How can a binder grip a surface where long, positively charged side chains lie among small nonpolar patches and exposed backbone? Covering the patches releases water, but covering charges and polar groups is costly unless they find new partners. A nanobody faced this problem on the helices and loops of an AraC-type DNA-binding protein from Pseudomonadota.

Target sequence: MLINMHGKLPTLNELAAQFGCSARLLNDDFVAEFGGSIYAFITSQRLDEAHEAILQSNVPLKTLAFKLGYAHVNHFITAFRKKYGYPPGSLRKQ

Starting nanobody: QVQLQESGGGLVMTGGSLRLSCAVSGRISSVNYMAWFRQAPGKEREFVSGMEASDDTTYSADSVKDRFTISRDKTKNTVYLQMNSLKPEDTAVYYCAAELIDEDSDDDDDQYIVYWGQGTQVTVSS

A model of the two together, with the target as the first chain:
């Protein structure tokens, strides 16, 4: 079960505590099983959630970025483009 | 603000080619990303291809990536979409889009705004 975060990603230590293991072991096991870091996976999942939220609501992009743990909206927009190939604002009708 | 004007659409036979152009004017230095979208009758608008203004990195939808190429001419402030091997499924209104950073915002944060052209019709006949 993912922690409901108010603009913050869980730390690796918080996730490890939730699973009852060390942060180093958790990340090593995740990399071995899935071929990528646990933070990359969490970030990708949160961008999927953002994509759906943008399609279903009028939430300001700055507000959404902050809720997802980005310090600045441009970091969110850049990450979004790298994943989907288009900026999040393009999903909004003008 | 930025103004976008598409051109180059028209009627073409299956297997043919077209080159769309998008003339960009206004606050061009604020343009962050440029892209082409399309909308067929009765369908949602969909992403076709896009380009990062900073380093010309390109992205394309899987359905077109082997047939369509986005490019730009920085000296003319023009973005292009070269469309080859056209199919009837490519029939749509094609829109140019540009994402800008609004430098005139009073807030501490930048604002990102997407501007759209008026669209150009591409019709691919059998």
């Amino acid at each position: 079960m993912l922690i409901n975060m108010h603009g913050k990603l869980p730390t690796l230590n918080e996730l490890a505590a939730q699973f009852g293991c060390s942060a180093r072991l958790l990340n090593d096991d995740f990399v071995a099983e899935f071929g990528g870091s646990i933070y990359a996976f969490i970030t990708s999942q949160r961008l999927d959630e953002a994509h759906e939220a943008i399609l279903q609501s009028n939430v300001p992009l700055k507000t959404l970025a902050f809720k997802l743990g980005y310090a600045h909206v441009n970091h969110f927009i850049t990450a979004f483009r790298k994943k989907y190939g288009y900026p999040p604002g393009s999903l909004r009708k003008q | 603000q930025v103004q976008l004007q598409e051109s180059g659409g028209g009627l073409v036979m299956t297997g043919g080619s077209l080159r769309l152009s998008c003339a960009v004017s206004g606050r061009i230095s604020s343009v962050n990303y440029m892209a082409w979208f399309r909308q067929a009758p009765g369908k949602e608008r969909e992403f076709v291809s896009g380009m990062e203004a900073s380093d010309d990195t390109t992205y394309s939808a899987d359905s077109v990536k082997d047939r369509f190429t986005i490019s730009r001419d920085k000296t003319k402030n023009t973005v292009y979409l070269q469309m080859n091997s056209l199919k009837p499924e490519d029939t749509a209104v094609y829109y140019c889009a540009a994402e800008l950073i609004d430098e005139d915002s009073d807030d501490d944060d930048d604002q990102y705004i997407v501007y759209w052209g008026q669209g150009t019709q591409v019709t691919v006949s059998s």

None of these binders was made or assayed, so every structure and binding effect is a prediction. Residues are numbered sequentially along each chain, without an antibody numbering scheme. All mutations were in the binder, and each candidate was compared with the baseline, the best design up to that point.

The first candidate, N32S/Y59F/D109N, ranked worse. Originally, Asn32 grazed target Arg81, Tyr59 lay against target Gly85, and Asp109 met target Lys62. The mutant could not be placed reliably, and the effects of shortening one side chain, removing a hydroxyl and neutralizing a charge could not be separated.

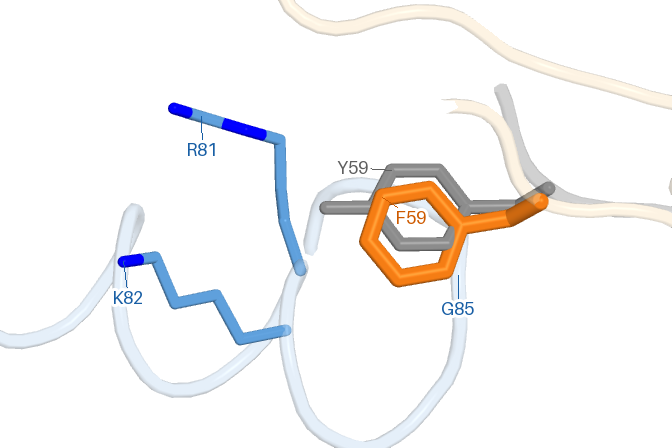
Y59F is shown with the old side chain in gray, the new one in orange, and target Arg81, Lys82 and Gly85 in blue. Dashes in these pictures mark polar contacts in a single prediction; the text follows the consensus of the predictions, so the two can differ.

Y33L, in CDR1, was predicted to diminish binding. Tyr33 had rested against target Arg81, Tyr86 and Pro87 while hydrogen bonding to the backbone of Gly85. Leucine gave no dependable binding mode, suggesting that greasy bulk could not replace the flat ring and its hydroxyl.

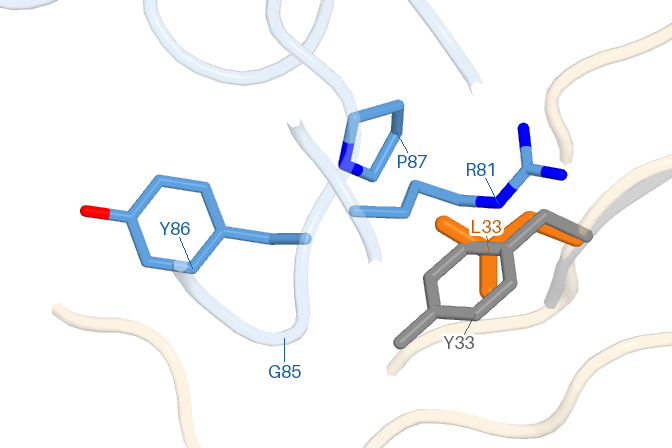
Y33L is overlaid on the earlier pose beside target Arg81, Gly85, Tyr86 and Pro87.

N32D/I101Y came out ahead in the prediction and became the baseline. Asp32, like the asparagine, only brushed target Arg81, and position 101 in CDR3 had no stable contact before or after. Farther along CDR3, Asp108 gained a salt bridge to target Lys62, while Asp109 moved from that lysine to target Pro60. Added negative charge or a shifted loop may have helped, but neither mutation was tried alone.

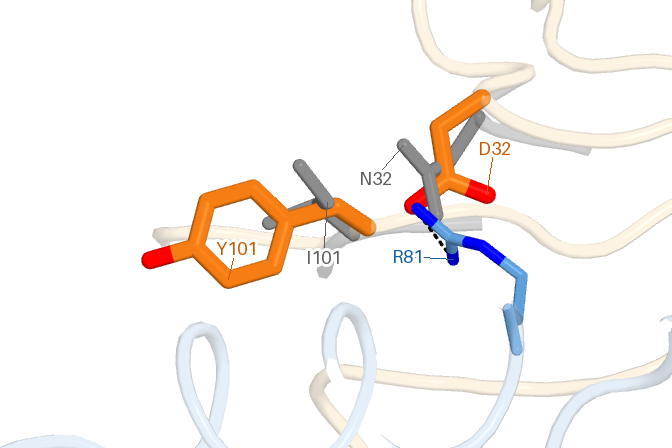
N32D/I101Y is shown with target Arg81.

Q111E brought a predicted loss. Gln111 in CDR3 had lightly touched target Val73, whereas glutamate found no lasting partner. So small a contact change explained little, although an extra acid was evidently no guarantee of improvement at this basic site.

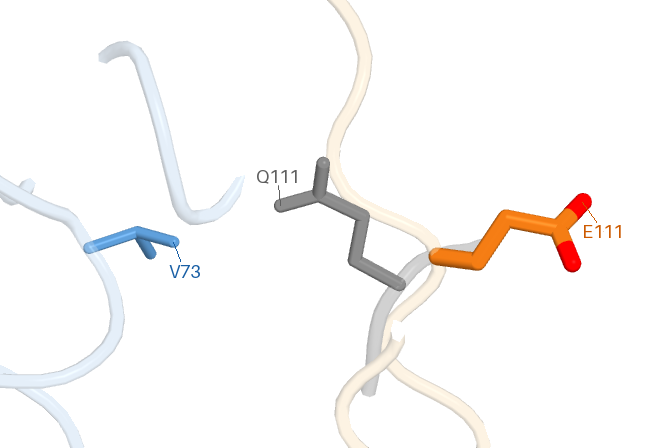
Q111E is shown near target Val73.

Y59D/D108H ranked far worse. In the baseline, Tyr59 of CDR2 lay across target Arg81, Lys82 and Gly85, and Asp108 paired with target Lys62. With both the ring and that acid replaced, no credible complex emerged. Either mutation could have been responsible.

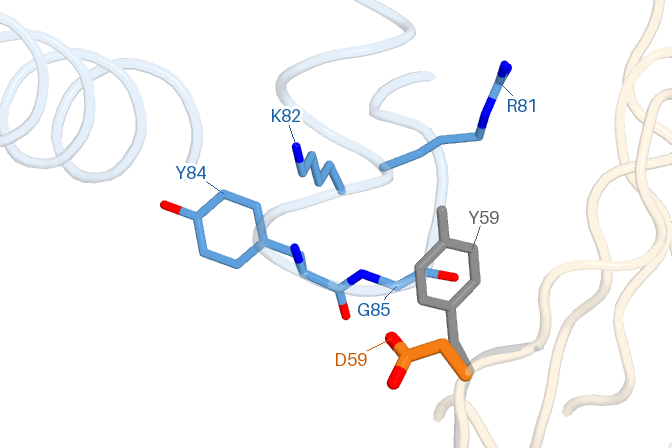
Y59D is overlaid on the earlier pose near target Arg81, Lys82, Tyr84 and Gly85.

A large predicted loss followed Y33H/D109S. Tyr33 had fitted against target Arg81 and the Gly85 to Pro87 loop, with Asp109 against target Pro60, but the mutant's placement was uncertain. Histidine's smaller ring may have failed to reach the target backbone, though the serine could also have contributed.

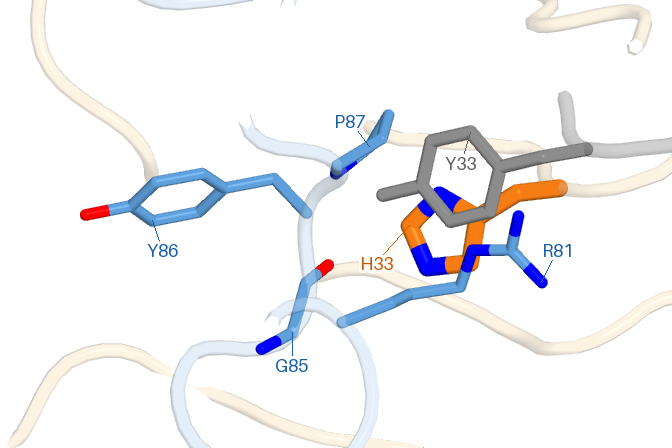
Y33H is shown among target Arg81, Gly85, Tyr86 and Pro87.

Y33R/Y59W/D109E came out far behind in the prediction. It replaced both tyrosines around target Gly85 and lengthened the acid beside target Pro60, leaving no trustworthy pose. Repulsion between the new arginine and target Arg81 was one plausible cause, and crowding by tryptophan another.

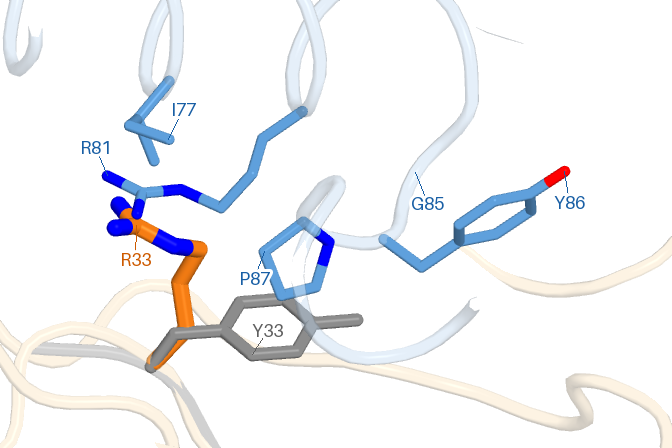
Y33R is overlaid on the earlier pose beside target Ile77, Arg81, Gly85, Tyr86 and Pro87.

D32R/E52V/Y59N ranked worse. Arg32 gained a hydrogen bond to target Asn74, and binder Val114 settled against target Ser90. However, valine at 52 gave up the salt bridge to target Arg81, binder Glu99 lost its own bridge to that arginine, and Asn59 merely skimmed target Tyr84 and Gly85. The new contacts apparently could not repay the lost charge pairing and ring packing.

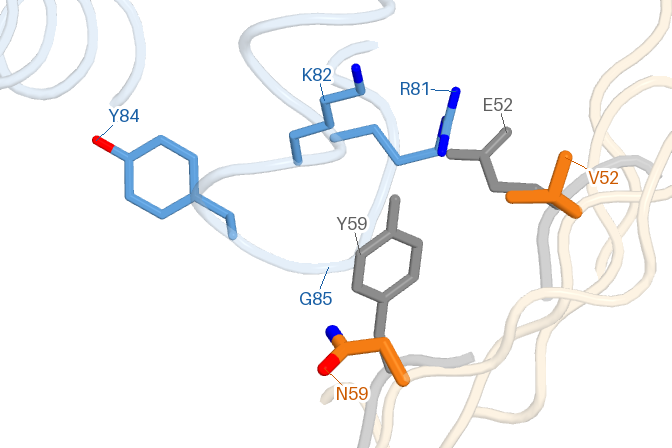
E52V/Y59N is shown with target Arg81, Lys82, Tyr84 and Gly85.

E52Y was predicted to diminish binding sharply. Glu52 in CDR2 had leaned on target Arg81 and formed a salt bridge with it, and the tyrosine variant had no convincing fit. This single mutation suggested that a bulky neutral ring was a poor substitute for a carboxylate facing the arginine.

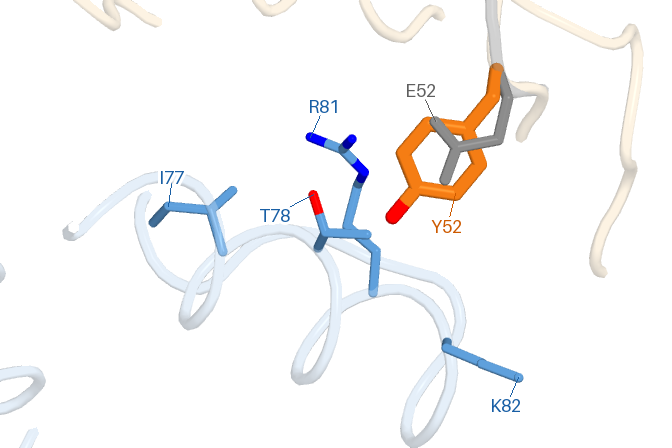
E52Y is overlaid on the earlier pose near target Ile77, Thr78, Arg81 and Lys82.

D32Y/E103D/Q111D came out behind in the prediction. Tyr32 lost the faint contact with target Arg81, and position 103 remained without a steady partner. Asp111 formed a salt bridge to target Lys62, but binder Asp108 lost its own. The new bridge thus looked like an exchange of partners with little net value.

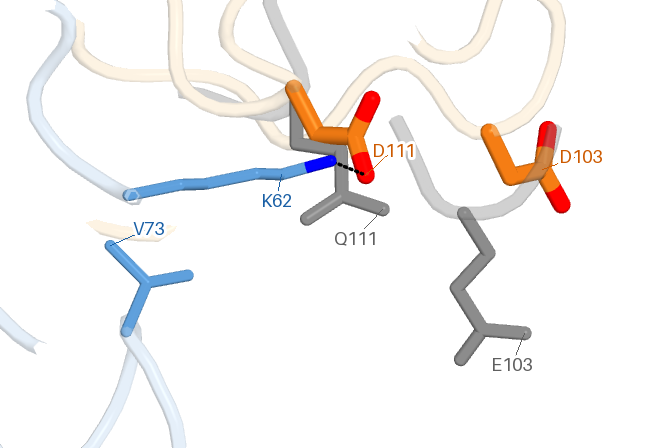
E103D/Q111D is shown with target Lys62 and Val73.

Q111I ranked far worse. Isoleucine touched target Val73 as lightly as glutamine had, but elsewhere binder Tyr33 lost contact with target Tyr86, and binder Asp109 with target Pro60. A branched side chain may have altered the shape of CDR3 and thereby the seating of the nanobody.

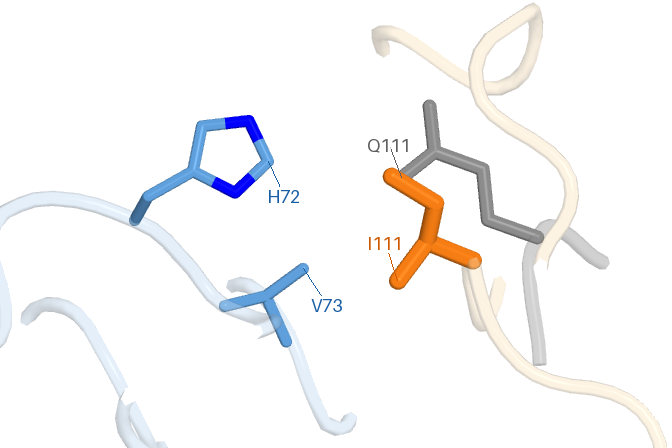
Q111I is shown beside target His72 and Val73.

Y112V produced a large predicted loss. Tyr112 in CDR3 had covered target Val73, Asn74 and Ile77, a partly hydrophobic stretch of helix. With valine the complex could not be modelled with confidence, perhaps because this short side chain, branched close to the backbone, could not reach the patch.

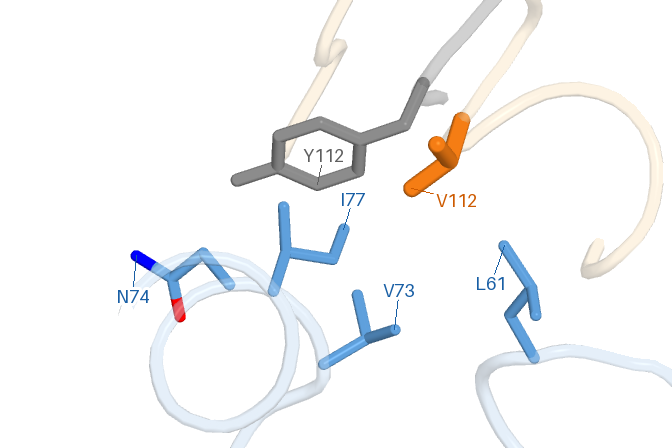
Y112V is shown with target Leu61, Val73, Asn74 and Ile77.

Y33L/Y59V/E99D fell far behind in the prediction. It removed both rings around target Gly85 and shortened Glu99, which had bridged to target Arg81 and rested on Pro87. No reliable arrangement was found. Y33L had already been unfavorable alone, but the contributions of the other mutations remained unknown.

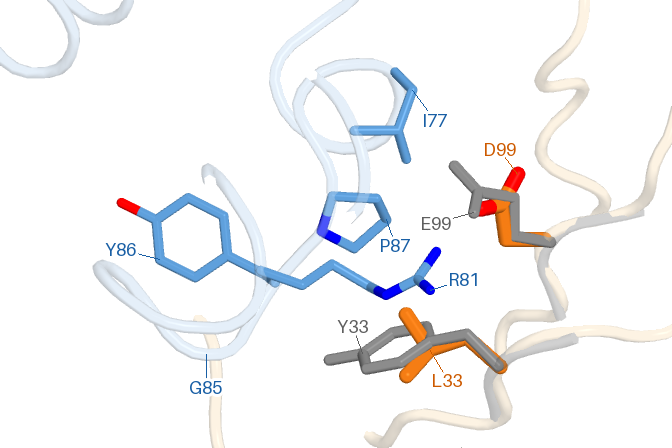
Y33L/E99D is overlaid on the earlier pose near target Ile77, Arg81, Gly85, Tyr86 and Pro87.

D108R was predicted to boost binding and joined N32D/I101Y in the baseline. Asp108 had formed a salt bridge with target Lys62, whereas Arg108 made no persistent target contact, so these contacts did not explain the gain. One possibility was that a positive charge eased repulsion within the very acidic CDR3.

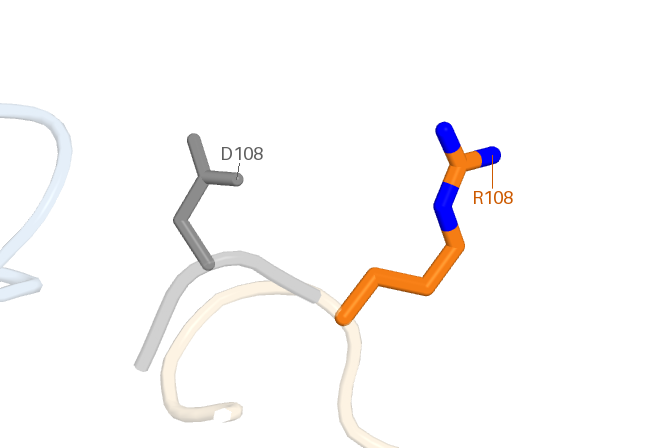
D108R is shown with the old binder overlaid on the new pose and no target residue near enough to draw.

D32Q/D56G ranked worse. In the new baseline, Asp32 formed a salt bridge with target Arg81, which the neutral glutamine only grazed. Position 56 in CDR2 had no regular partner in either form. The lost charge pair was the simplest explanation, although glycine could also have loosened its loop.

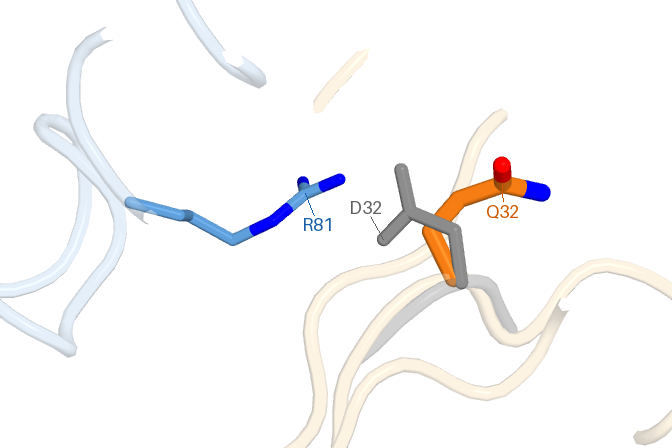
D32Q is shown beside target Arg81.

S29R/Y112L/V114L gave a predicted gain and was carried forward. Position 29 in CDR1 had no steady hold on the target before or after. Leu112 gave up target Val73 but stayed against Asn74 and Ile77, and its backbone hydrogen bonded to that asparagine. Val114 had contacted target Gly89, while the longer Leu114 also reached Pro87 and Ser90. Binder Tyr101 and the backbone of Asp110 gained hydrogen bonds to target Asn74, and binder Phe37 met target Tyr86. The leucines may have seated CDR3 more closely, although no mutation could be credited individually.

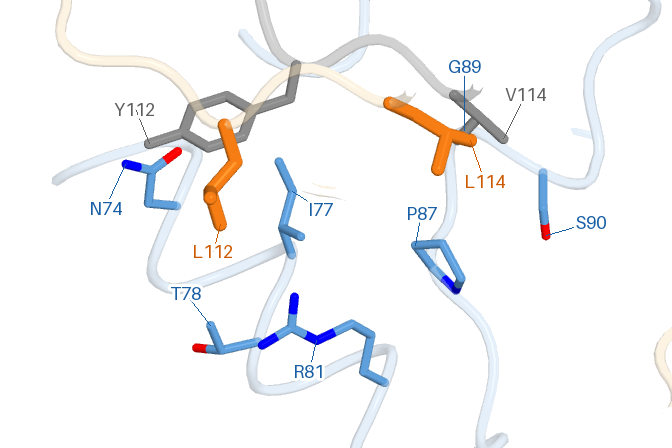
Y112L/V114L is shown with target Asn74, Ile77, Pro87, Gly89 and Ser90.

That candidate was the best overall. It carried S29R/N32D/I101Y/D108R/Y112L/V114L, ranked far better than the starting nanobody, and had a confidently predicted interface.

Final sequence: QVQLQESGGGLVMTGGSLRLSCAVSGRIRSVDYMAWFRQAPGKEREFVSGMEASDDTTYSADSVKDRFTISRDKTKNTVYLQMNSLKPEDTAVYYCAAELYDEDSDDRDDQLILYWGQGTQVTVSS

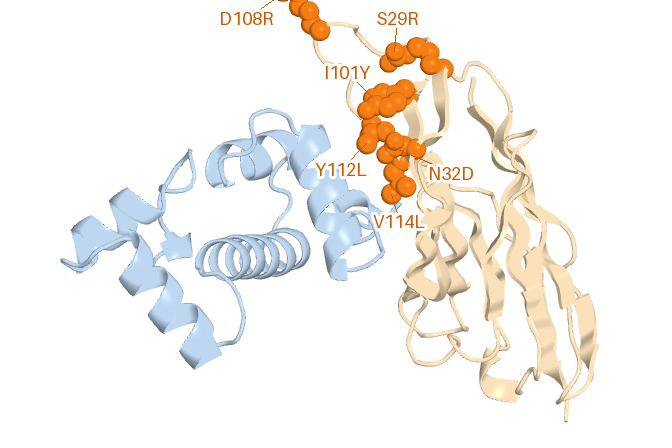
The whole final complex is shown with the target in pale blue, the binder in pale orange, and side chains that differ from the start as orange spheres.

Taken together, the predictions favored a binder that surrounded target Arg81 with acids, supplied by Asp32, Glu52 and Glu99. They also favored aromatic rings around the target's Gly85 to Pro87 loop: Tyr33, with its hydrogen bond to the target backbone, Tyr59, and framework Phe37 and Phe47. The framework contributed at the edge too, where Glu44 paired with target Lys93, Arg45 hydrogen bonded to the target backbone at Ser90 and Arg92, and Trp116 lay on target Ser90.

In CDR3, the preferred design had Asp109 paired with target Lys62, glutamine at 111 against target Val73, and hydrogen bonds to target Asn74 from Tyr101 and the loop backbone. Position 112 appeared to need a hydrophobic side chain longer than valine, and leucine at 114 spread across the neighboring target surface. The predictions argued against replacing Tyr33, Glu52 or Gln111 with the residues tried and, less certainly, against changing Tyr59, which was never mutated alone. They favored negative charge placed beside target Arg81 over simply making CDR3 more acidic.